# Mutations of a nanobody directed at a Trichoplax CARD domain-containing protein

The binder covered a largely helical surface of a CARD domain-containing protein from Trichoplax, where a small hydrophobic patch lay among acidic and polar side chains. Both the structures and every gain, loss or tie described here came from computation, not measurement.

Target sequence: MVLSKYITDIIDKEYPQILSDVPLVDIVFDLRSIGLISDDEVDKLKDGCQSNKERIFHFIKILKSRSDDNYFQFCCILKDSQVTHIQDLGRKLEIEANASRNERDNLTSRNQATSSRTKASKSNI

Starting nanobody (VHH) sequence: QVQLVESGGGLVQAEGSLRLSCLVSGDLFDNALLGWYRQAPGKQREFVARIASDGSTRYADSVRGRFTISKDNSKKTLYLQMGSLQPEDTAVYYCRLLSNEQYWGQGTQVTVSS

Predicted starting complex, target first:
Amino acid sequence: MVLSKYITDIIDKEYPQILSDVPLVDIVFDLRSIGLISDDEVDKLKDGCQSNKERIFHFIKILKSRSDDNYFQFCCILKDSQVTHIQDLGRKLEIEANASRNERDNLTSRNQATSSRTKASKSNI
Amino acid sequence: QVQLVESGGGLVQAEGSLRLSCLVSGDLFDNALLGWYRQAPGKQREFVARIASDGSTRYADSVRGRFTISKDNSKKTLYLQMGSLQPEDTAVYYCRLLSNEQYWGQGTQVTVSS
Repeated sequence: MVLSKYITDIIDKEYPQILSDVPLVDIVFDLRSIGLISDDEVDKLKDGCQSNKERIFHFIKILKSRSDDNYFQFCCILKDSQVTHIQDLGRKLEIEANASRNERDNLTSRNQATSSRTKASKSNI
Repeated sequence: QVQLVESGGGLVQAEGSLRLSCLVSGDLFDNALLGWYRQAPGKQREFVARIASDGSTRYADSVRGRFTISKDNSKKTLYLQMGSLQPEDTAVYYCRLLSNEQYWGQGTQVTVSS
């Protein structure tokens, strides 16, 4: 599985805010529940890193090795935060990815996308 | 195919209690991130509570201390125990299952009269 280029570009652009705001230790079990990270990766991210910078670097490497769907699910987890700036980061990451995906889809012109993407785009509200 | 069916909504007086249930068909229940959301008339859907596969819970500040999320893996059922209900809790309540995809129930109406 390889994360789409347009999403990796967003992650790279927003890396400083991801480093600052993502409460990774608090959400590792949420991430495990959606299959984004494994049990071993929970242990690494909770207890096996020397700094938050190392933790986020490792997480980003994992995230880039997963699916586009996993990225949008990660955005959903952030949007559920009761901390306003974390919730706002989740929305920002999702909005940027949806905008880039729509631009890509227009160039690609895929017929089957209308039904499946209608379900996927419900999360944009 | 995964289906989510909410039940337990209804009309209740302020300070009353209700218990919502969400029955999940399919094999995703045990390892999914499960949650409750609500939408009041004219407002956006908002987060209420979620429970992760390890049993850890998160709550919106507006419901903390009044609502309890739980699940029963053997019955594949998610619950929301709602206490000390107020008129501002009036909404359609939705259960959500999040795994590699996101699934929503059809919703159940909760109405709290003053």

Residues are numbered sequentially along each chain, not by an antibody scheme. In the starting model, the binder's L33 rested against target D30, I34 and I77, while its framework residues Y37 and F47 and the arginines R50 and R96 surrounded target D80. CDR2 lay along target F29 and S33, and CDR3 reached target Q73. Each mutant was built from, and compared with, the best design so far, called the reference.

## D to S at position 30, D to T at position 54 and R to G at position 58

Predicted binding was greatly reduced in this triple mutant, which could not be reliably placed on the target. In the reference, the binder's D30 in CDR1 had no lasting contact. In CDR2, D54 lay against target F29 and R58 hydrogen-bonded to the backbone of target D26. Glycine cannot supply that side-chain bond, but the loss could not be assigned to one mutation.

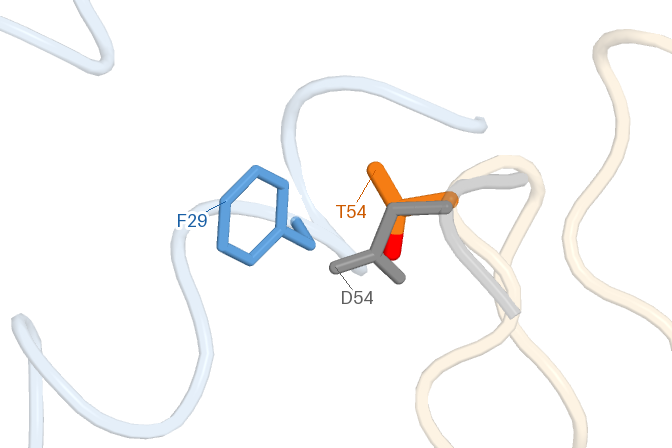
D to T at position 54 beside target F29, with the mutant laid onto the earlier pose (old side chain gray, new one orange, target residues blue). In every panel, a dashed line is a polar contact in that particular model; the discussion ignores those that don't recur across predictions.

## L to T at position 33

This CDR1 mutation was computed to be strongly unfavorable, leaving no dependable model of the complex. Leucine had sat against target D30, I34 and I77. Threonine is shorter and partly polar, and probably could not cover the two isoleucines as well.

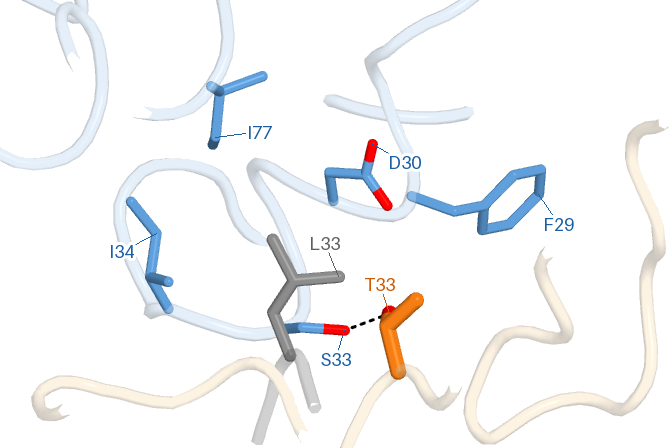
L to T at position 33, with target F29, D30, S33, I34 and I77.

## N to S at position 31

With serine at this CDR1 position, the mutant came out ahead in the prediction and became the reference. Both asparagine and serine only grazed target S33, so the contacts did not explain the gain.

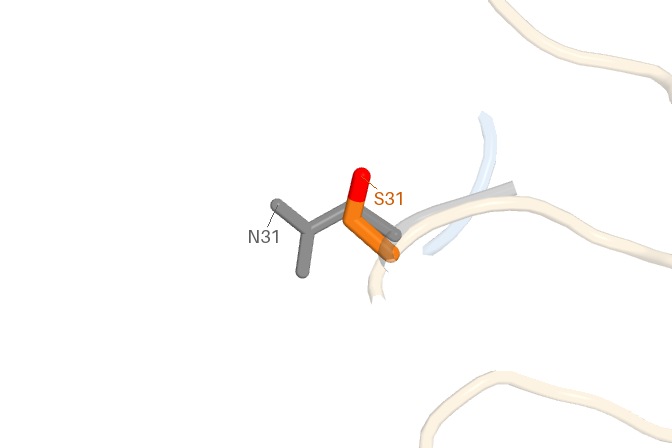
N to S at position 31, with no target residue close enough to be drawn.

## L to T at position 98, N to A at position 100 and Q to E at position 102

Together, these CDR3 mutations improved predicted binding and were carried forward. The pose shifted. Where L98 had touched target I34 and Q73, T98 lay against F72, Q73 and C76, with a backbone hydrogen bond to Q73. N100 had made a backbone bond to target Q73, whereas A100 made them to D69 and R101. Q102 had only brushed target C76, and E102 gained a salt bridge with K79, although near the like-charged E94.

The binder's L33 also moved, leaving target D30 and I77 for a site formed by I34, Q73 and C76. The smaller residues may have let CDR3 settle along this helix, though the three contributions could not be separated here.

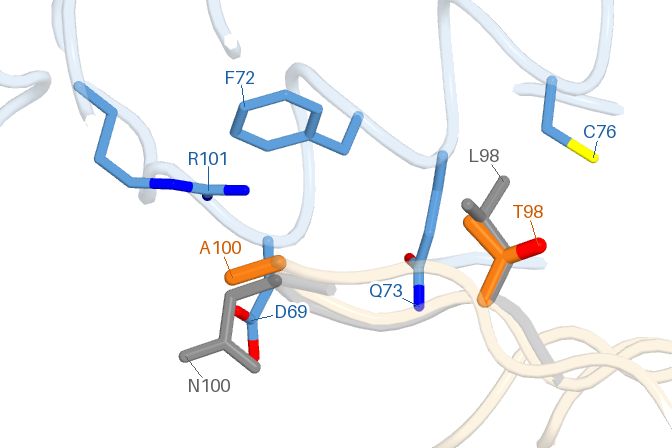
L to T at position 98 and N to A at position 100, with the old binder laid onto the new pose beside target D69, F72, Q73, C76 and R101.

## S to D at position 31, L to I at position 33 and R to E at position 96

The mutant fell far behind in the prediction, and its position on the target was uncertain. In CDR1, S31 had skimmed target Q73 and L33 had covered I34, Q73 and C76. In CDR3, R96 had touched target C76 near the like-charged K79. Glutamate might have suited K79, but two new carboxylates faced a broadly acidic surface, and isoleucine branches closer to the backbone than leucine. Either charge or shape could have been responsible.

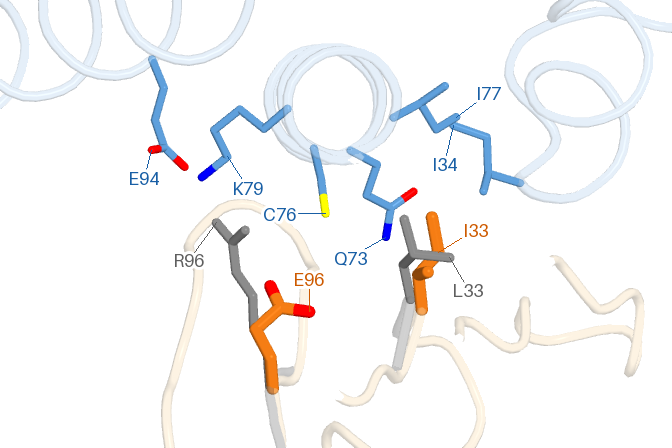
L to I at position 33 and R to E at position 96, laid onto the earlier pose beside target I34, Q73, C76, I77, K79 and E94.

## S to G at position 56

Glycine in CDR2 outperformed serine in silico and was kept. The position itself stayed in marginal contact with target S33, but its neighbors gained interactions. A52 met target I34, D54 formed a backbone-to-backbone hydrogen bond with target S33, and R58 bonded to the backbone of target D26. Glycine permits backbone angles that other residues resist, which plausibly let the loop fit more closely.

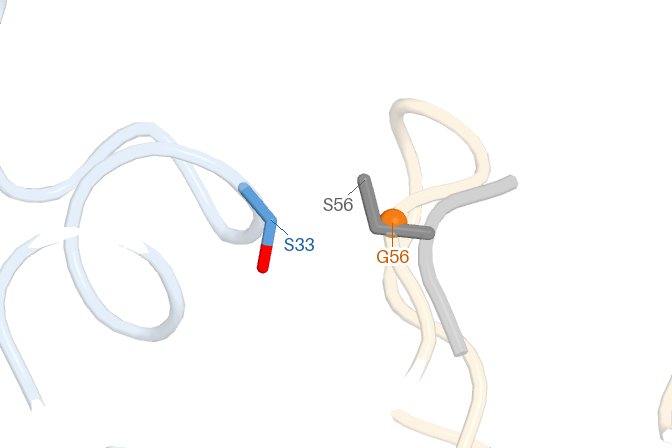
S to G at position 56, beside target S33.

## S to L at position 99

Predicted binding was essentially unchanged by this CDR3 mutation, and the reference was retained. Serine had been only loosely associated with target D69, F72 and Q73, whereas leucine leaned on D69. Elsewhere, S53 bonded to the backbone of target S33 and A100 reached target F72. These additions brought no clear benefit, perhaps because an aspartate offers leucine little nonpolar surface.

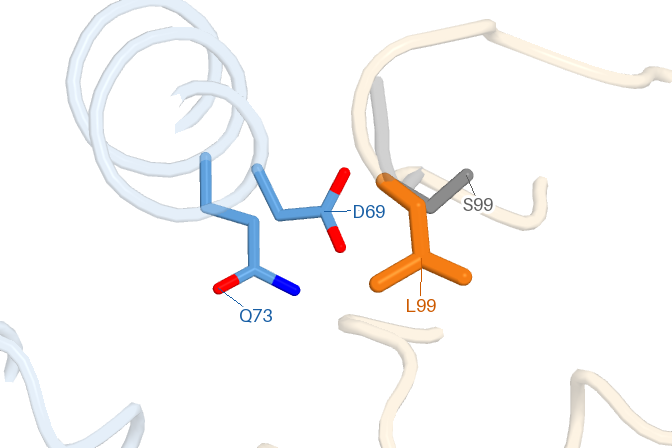
S to L at position 99, with target D69 and Q73.

## L to S at position 33

The serine mutant underperformed severely in silico and yielded no credible complex. It lacked the CDR1 leucine that had covered target I34, Q73 and C76. As with threonine, a small hydroxyl-bearing side chain probably left this partly hydrophobic site unfilled.

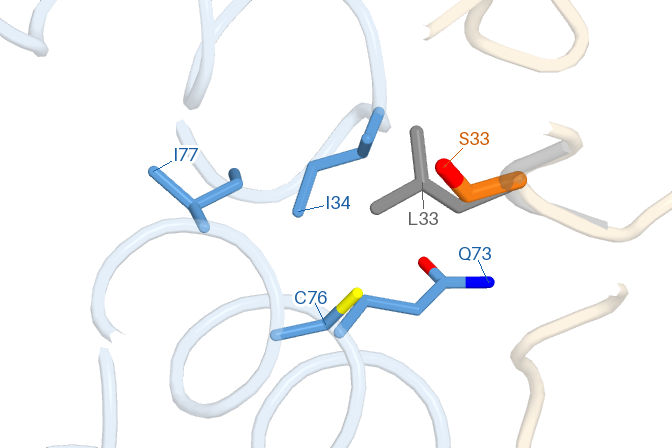
L to S at position 33, laid onto the earlier pose beside target I34, Q73, C76 and I77.

## T to L at position 98

Restoring the original CDR3 leucine sharply reduced predicted binding. Leucine still touched target Q73 and C76, but the backbone hydrogen bond to Q73 disappeared and the pose shifted. L33 lost target Q73 and C76, and A52 lost target I34. This single reversion showed that threonine mattered in the current design, probably because the bulkier leucine prevented the loops from seating together.

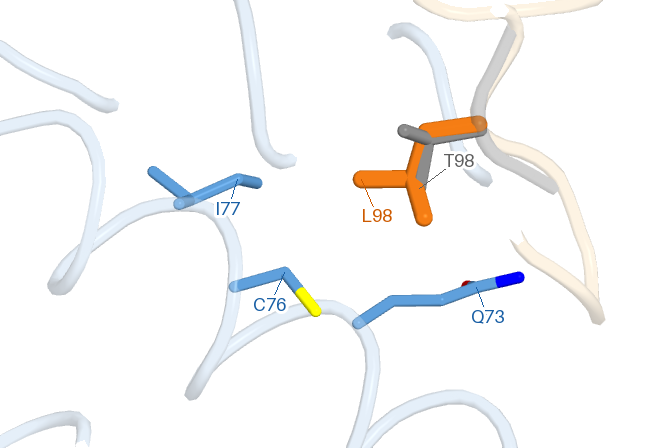
T to L at position 98, with the old binder laid onto the new pose beside target Q73, C76 and I77.

## D to T at position 54 and E to Q at position 102

The pair was computed to be favorable and became the reference. In CDR2, T54 kept aspartate's contact and backbone pairing with target S33 and added another hydrogen bond to that residue's backbone. In CDR3, Q102 gave up the salt bridge with target K79, but lay against E94 without charge repulsion and hydrogen-bonded to N98. The binder's R96 exchanged its salt bridge to target D80 for one to E94, T98 reached target F72, and R58 lost its bond to target D26.

Removing two negative charges may have suited this acidic surface, although neither mutation was tested alone. T54 had also been part of the first mutant, so its effect may depend on the surrounding sequence.

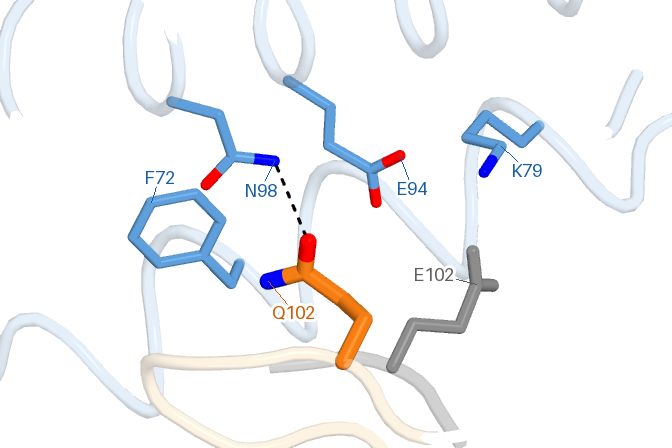
E to Q at position 102, with target F72, K79, E94 and N98.

## L to F at position 33 and S to R at position 99

These mutations were computed to be highly unfavorable, and no trustworthy pose emerged. Phenylalanine kept position 33 in CDR1 hydrophobic, but its rigid ring may have been too large for the site at target I34, Q73 and C76. Arginine replaced a CDR3 serine that scarcely met target D69, F72 and Q73. Earlier results cast more suspicion on position 33, without clearing the arginine.

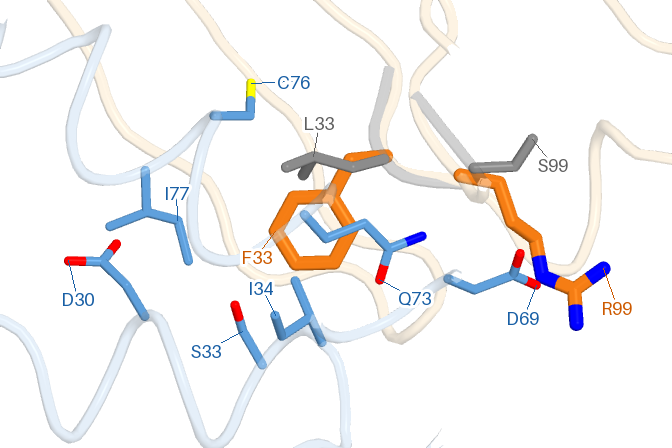
L to F at position 33 and S to R at position 99, laid onto the earlier pose beside target D30, S33, I34, D69, Q73, C76 and I77.

## T to L at position 98, A to Q at position 100 and Q to E at position 102

This CDR3 mutant came out behind in the prediction, and the pose shifted. L98 again lacked the backbone bond to target Q73. Q100 touched target F72 and hydrogen-bonded to D69, but lost alanine's backbone bonds to D69 and R101. E102 regained target K79 at the price of sitting near E94. Contacts also disappeared between L33 and target I34, and between both A52 and T54 and target S33. The loss agreed with the earlier reversion at position 98, though the contacts did not show why it was milder.

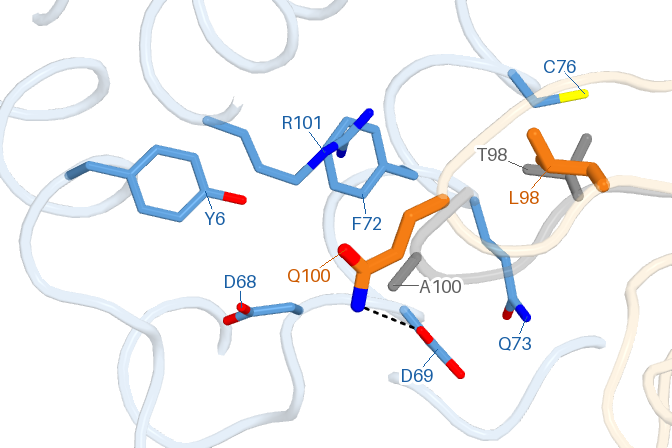
A to Q at position 100 and T to L at position 98, with target Y6, D68, D69, F72, Q73, C76 and R101.

## S to N at position 31 and R to G at position 58

Predicted binding was reduced. By this stage, S31 in CDR1 made a backbone hydrogen bond to target Q73, which asparagine only grazed. Glycine in CDR2 removed the salt bridge that R58 now formed with target D30. L33 also lost target I34, while A52 and T54 lost target S33. Both mutations removed a polar contact, and either could have loosened the neighboring loops.

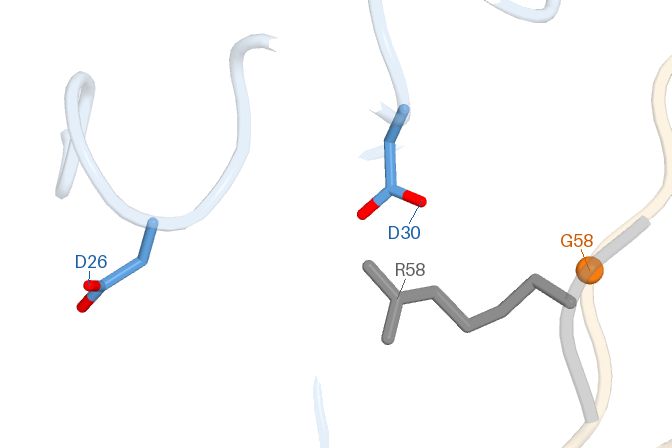
R to G at position 58, with target D26 and D30.

## S to A at position 99

Alanine drew level with the reference in the prediction and was not adopted. Like serine, it made only glancing contact with target D69, F72 and Q73, suggesting that the hydroxyl contributed little.

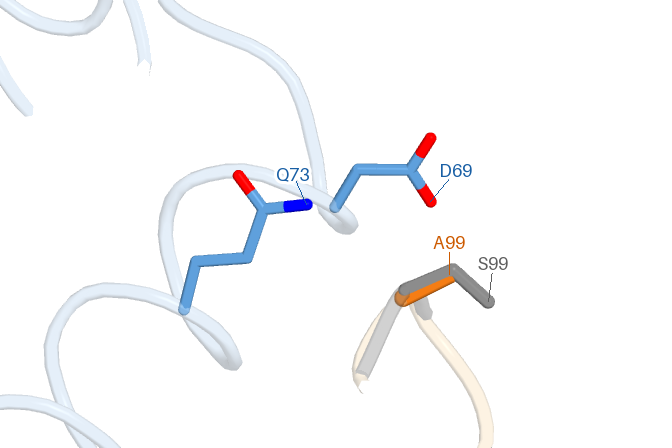
S to A at position 99, with target D69 and Q73.

## A to T at position 100

This CDR3 mutation was computed to be neutral, so alanine stayed. Threonine preserved the backbone hydrogen bonds to target D69 and R101 while trading a contact with D68 for one with F72. The backbone appeared to matter more than the choice between these small side chains.

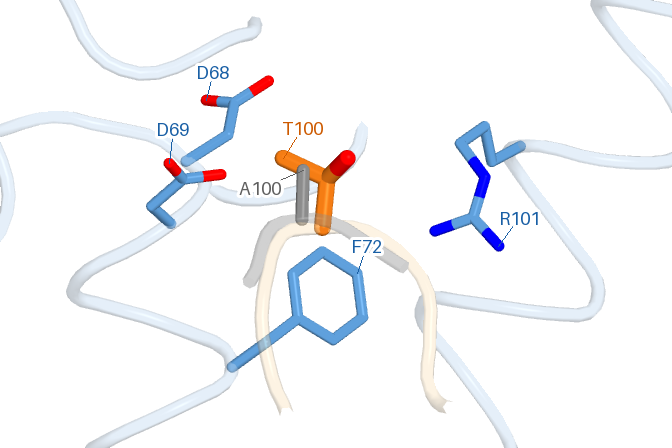
A to T at position 100, with target D68, D69, F72 and R101.

## S to M at position 53

Methionine in CDR2 left predicted binding about unchanged and was not kept. Despite its length, it remained, like serine, at the fringe of target S33 and I34, apparently finding no pocket to fill.

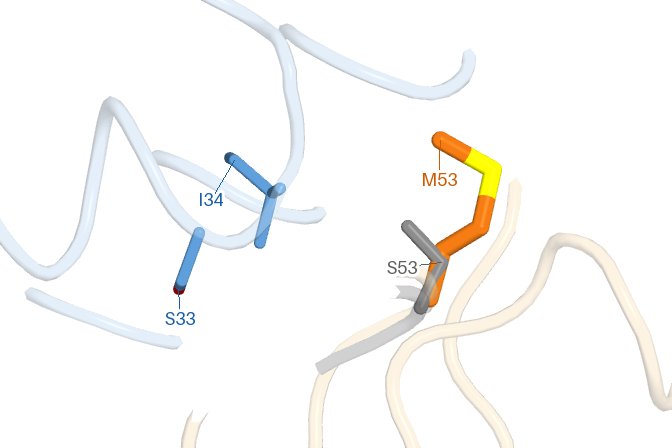
S to M at position 53, with target S33 and I34.

## The final design and the preferences of the target

The best design was the reference obtained with D to T at position 54 and E to Q at position 102. It far outperformed the starting nanobody in silico and had a confidently modelled interface. It differed from the start by carrying S31, T54, G56, T98 and A100.

Final sequence: QVQLVESGGGLVQAEGSLRLSCLVSGDLFDSALLGWYRQAPGKQREFVARIASTGGTRYADSVRGRFTISKDNSKKTLYLQMGSLQPEDTAVYYCRLTSAEQYWGQGTQVTVSS

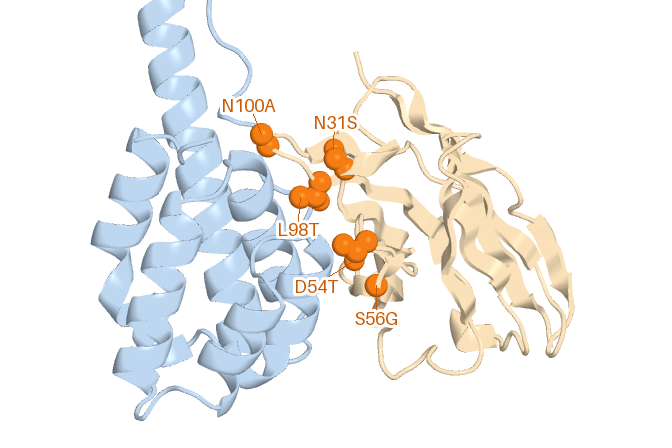
The final complex, with the target in pale blue, the binder in pale orange and the side chains that differ from the start as orange spheres.

The predictions favored leucine at binder position 33, against target I34, Q73 and C76, and threonine at 98, against F72 and Q73. Single mutations also supported serine at 31 and glycine at 56, the latter probably for loop flexibility. Position 100 accepted alanine or threonine, with its backbone bonded to target D69 and R101, while 53 and 99 tolerated the uncharged replacements tried.

Around this core, the favored model met target acids with binder arginines: R50 with D30 and D80, R58 with D30, and R96 with E94. Y37 and F47 flanked target D80, and the neutral, polar T54 and Q102 hydrogen-bonded to target S33 and N98, although none of these residues was tested alone. The predictions argued most clearly against small polar residues at 33 and leucine at 98. Evidence from combined mutations also advised caution with other hydrophobic shapes at 33, removal of the arginines at 58 and 96, and added negative charge near the target's acidic residues.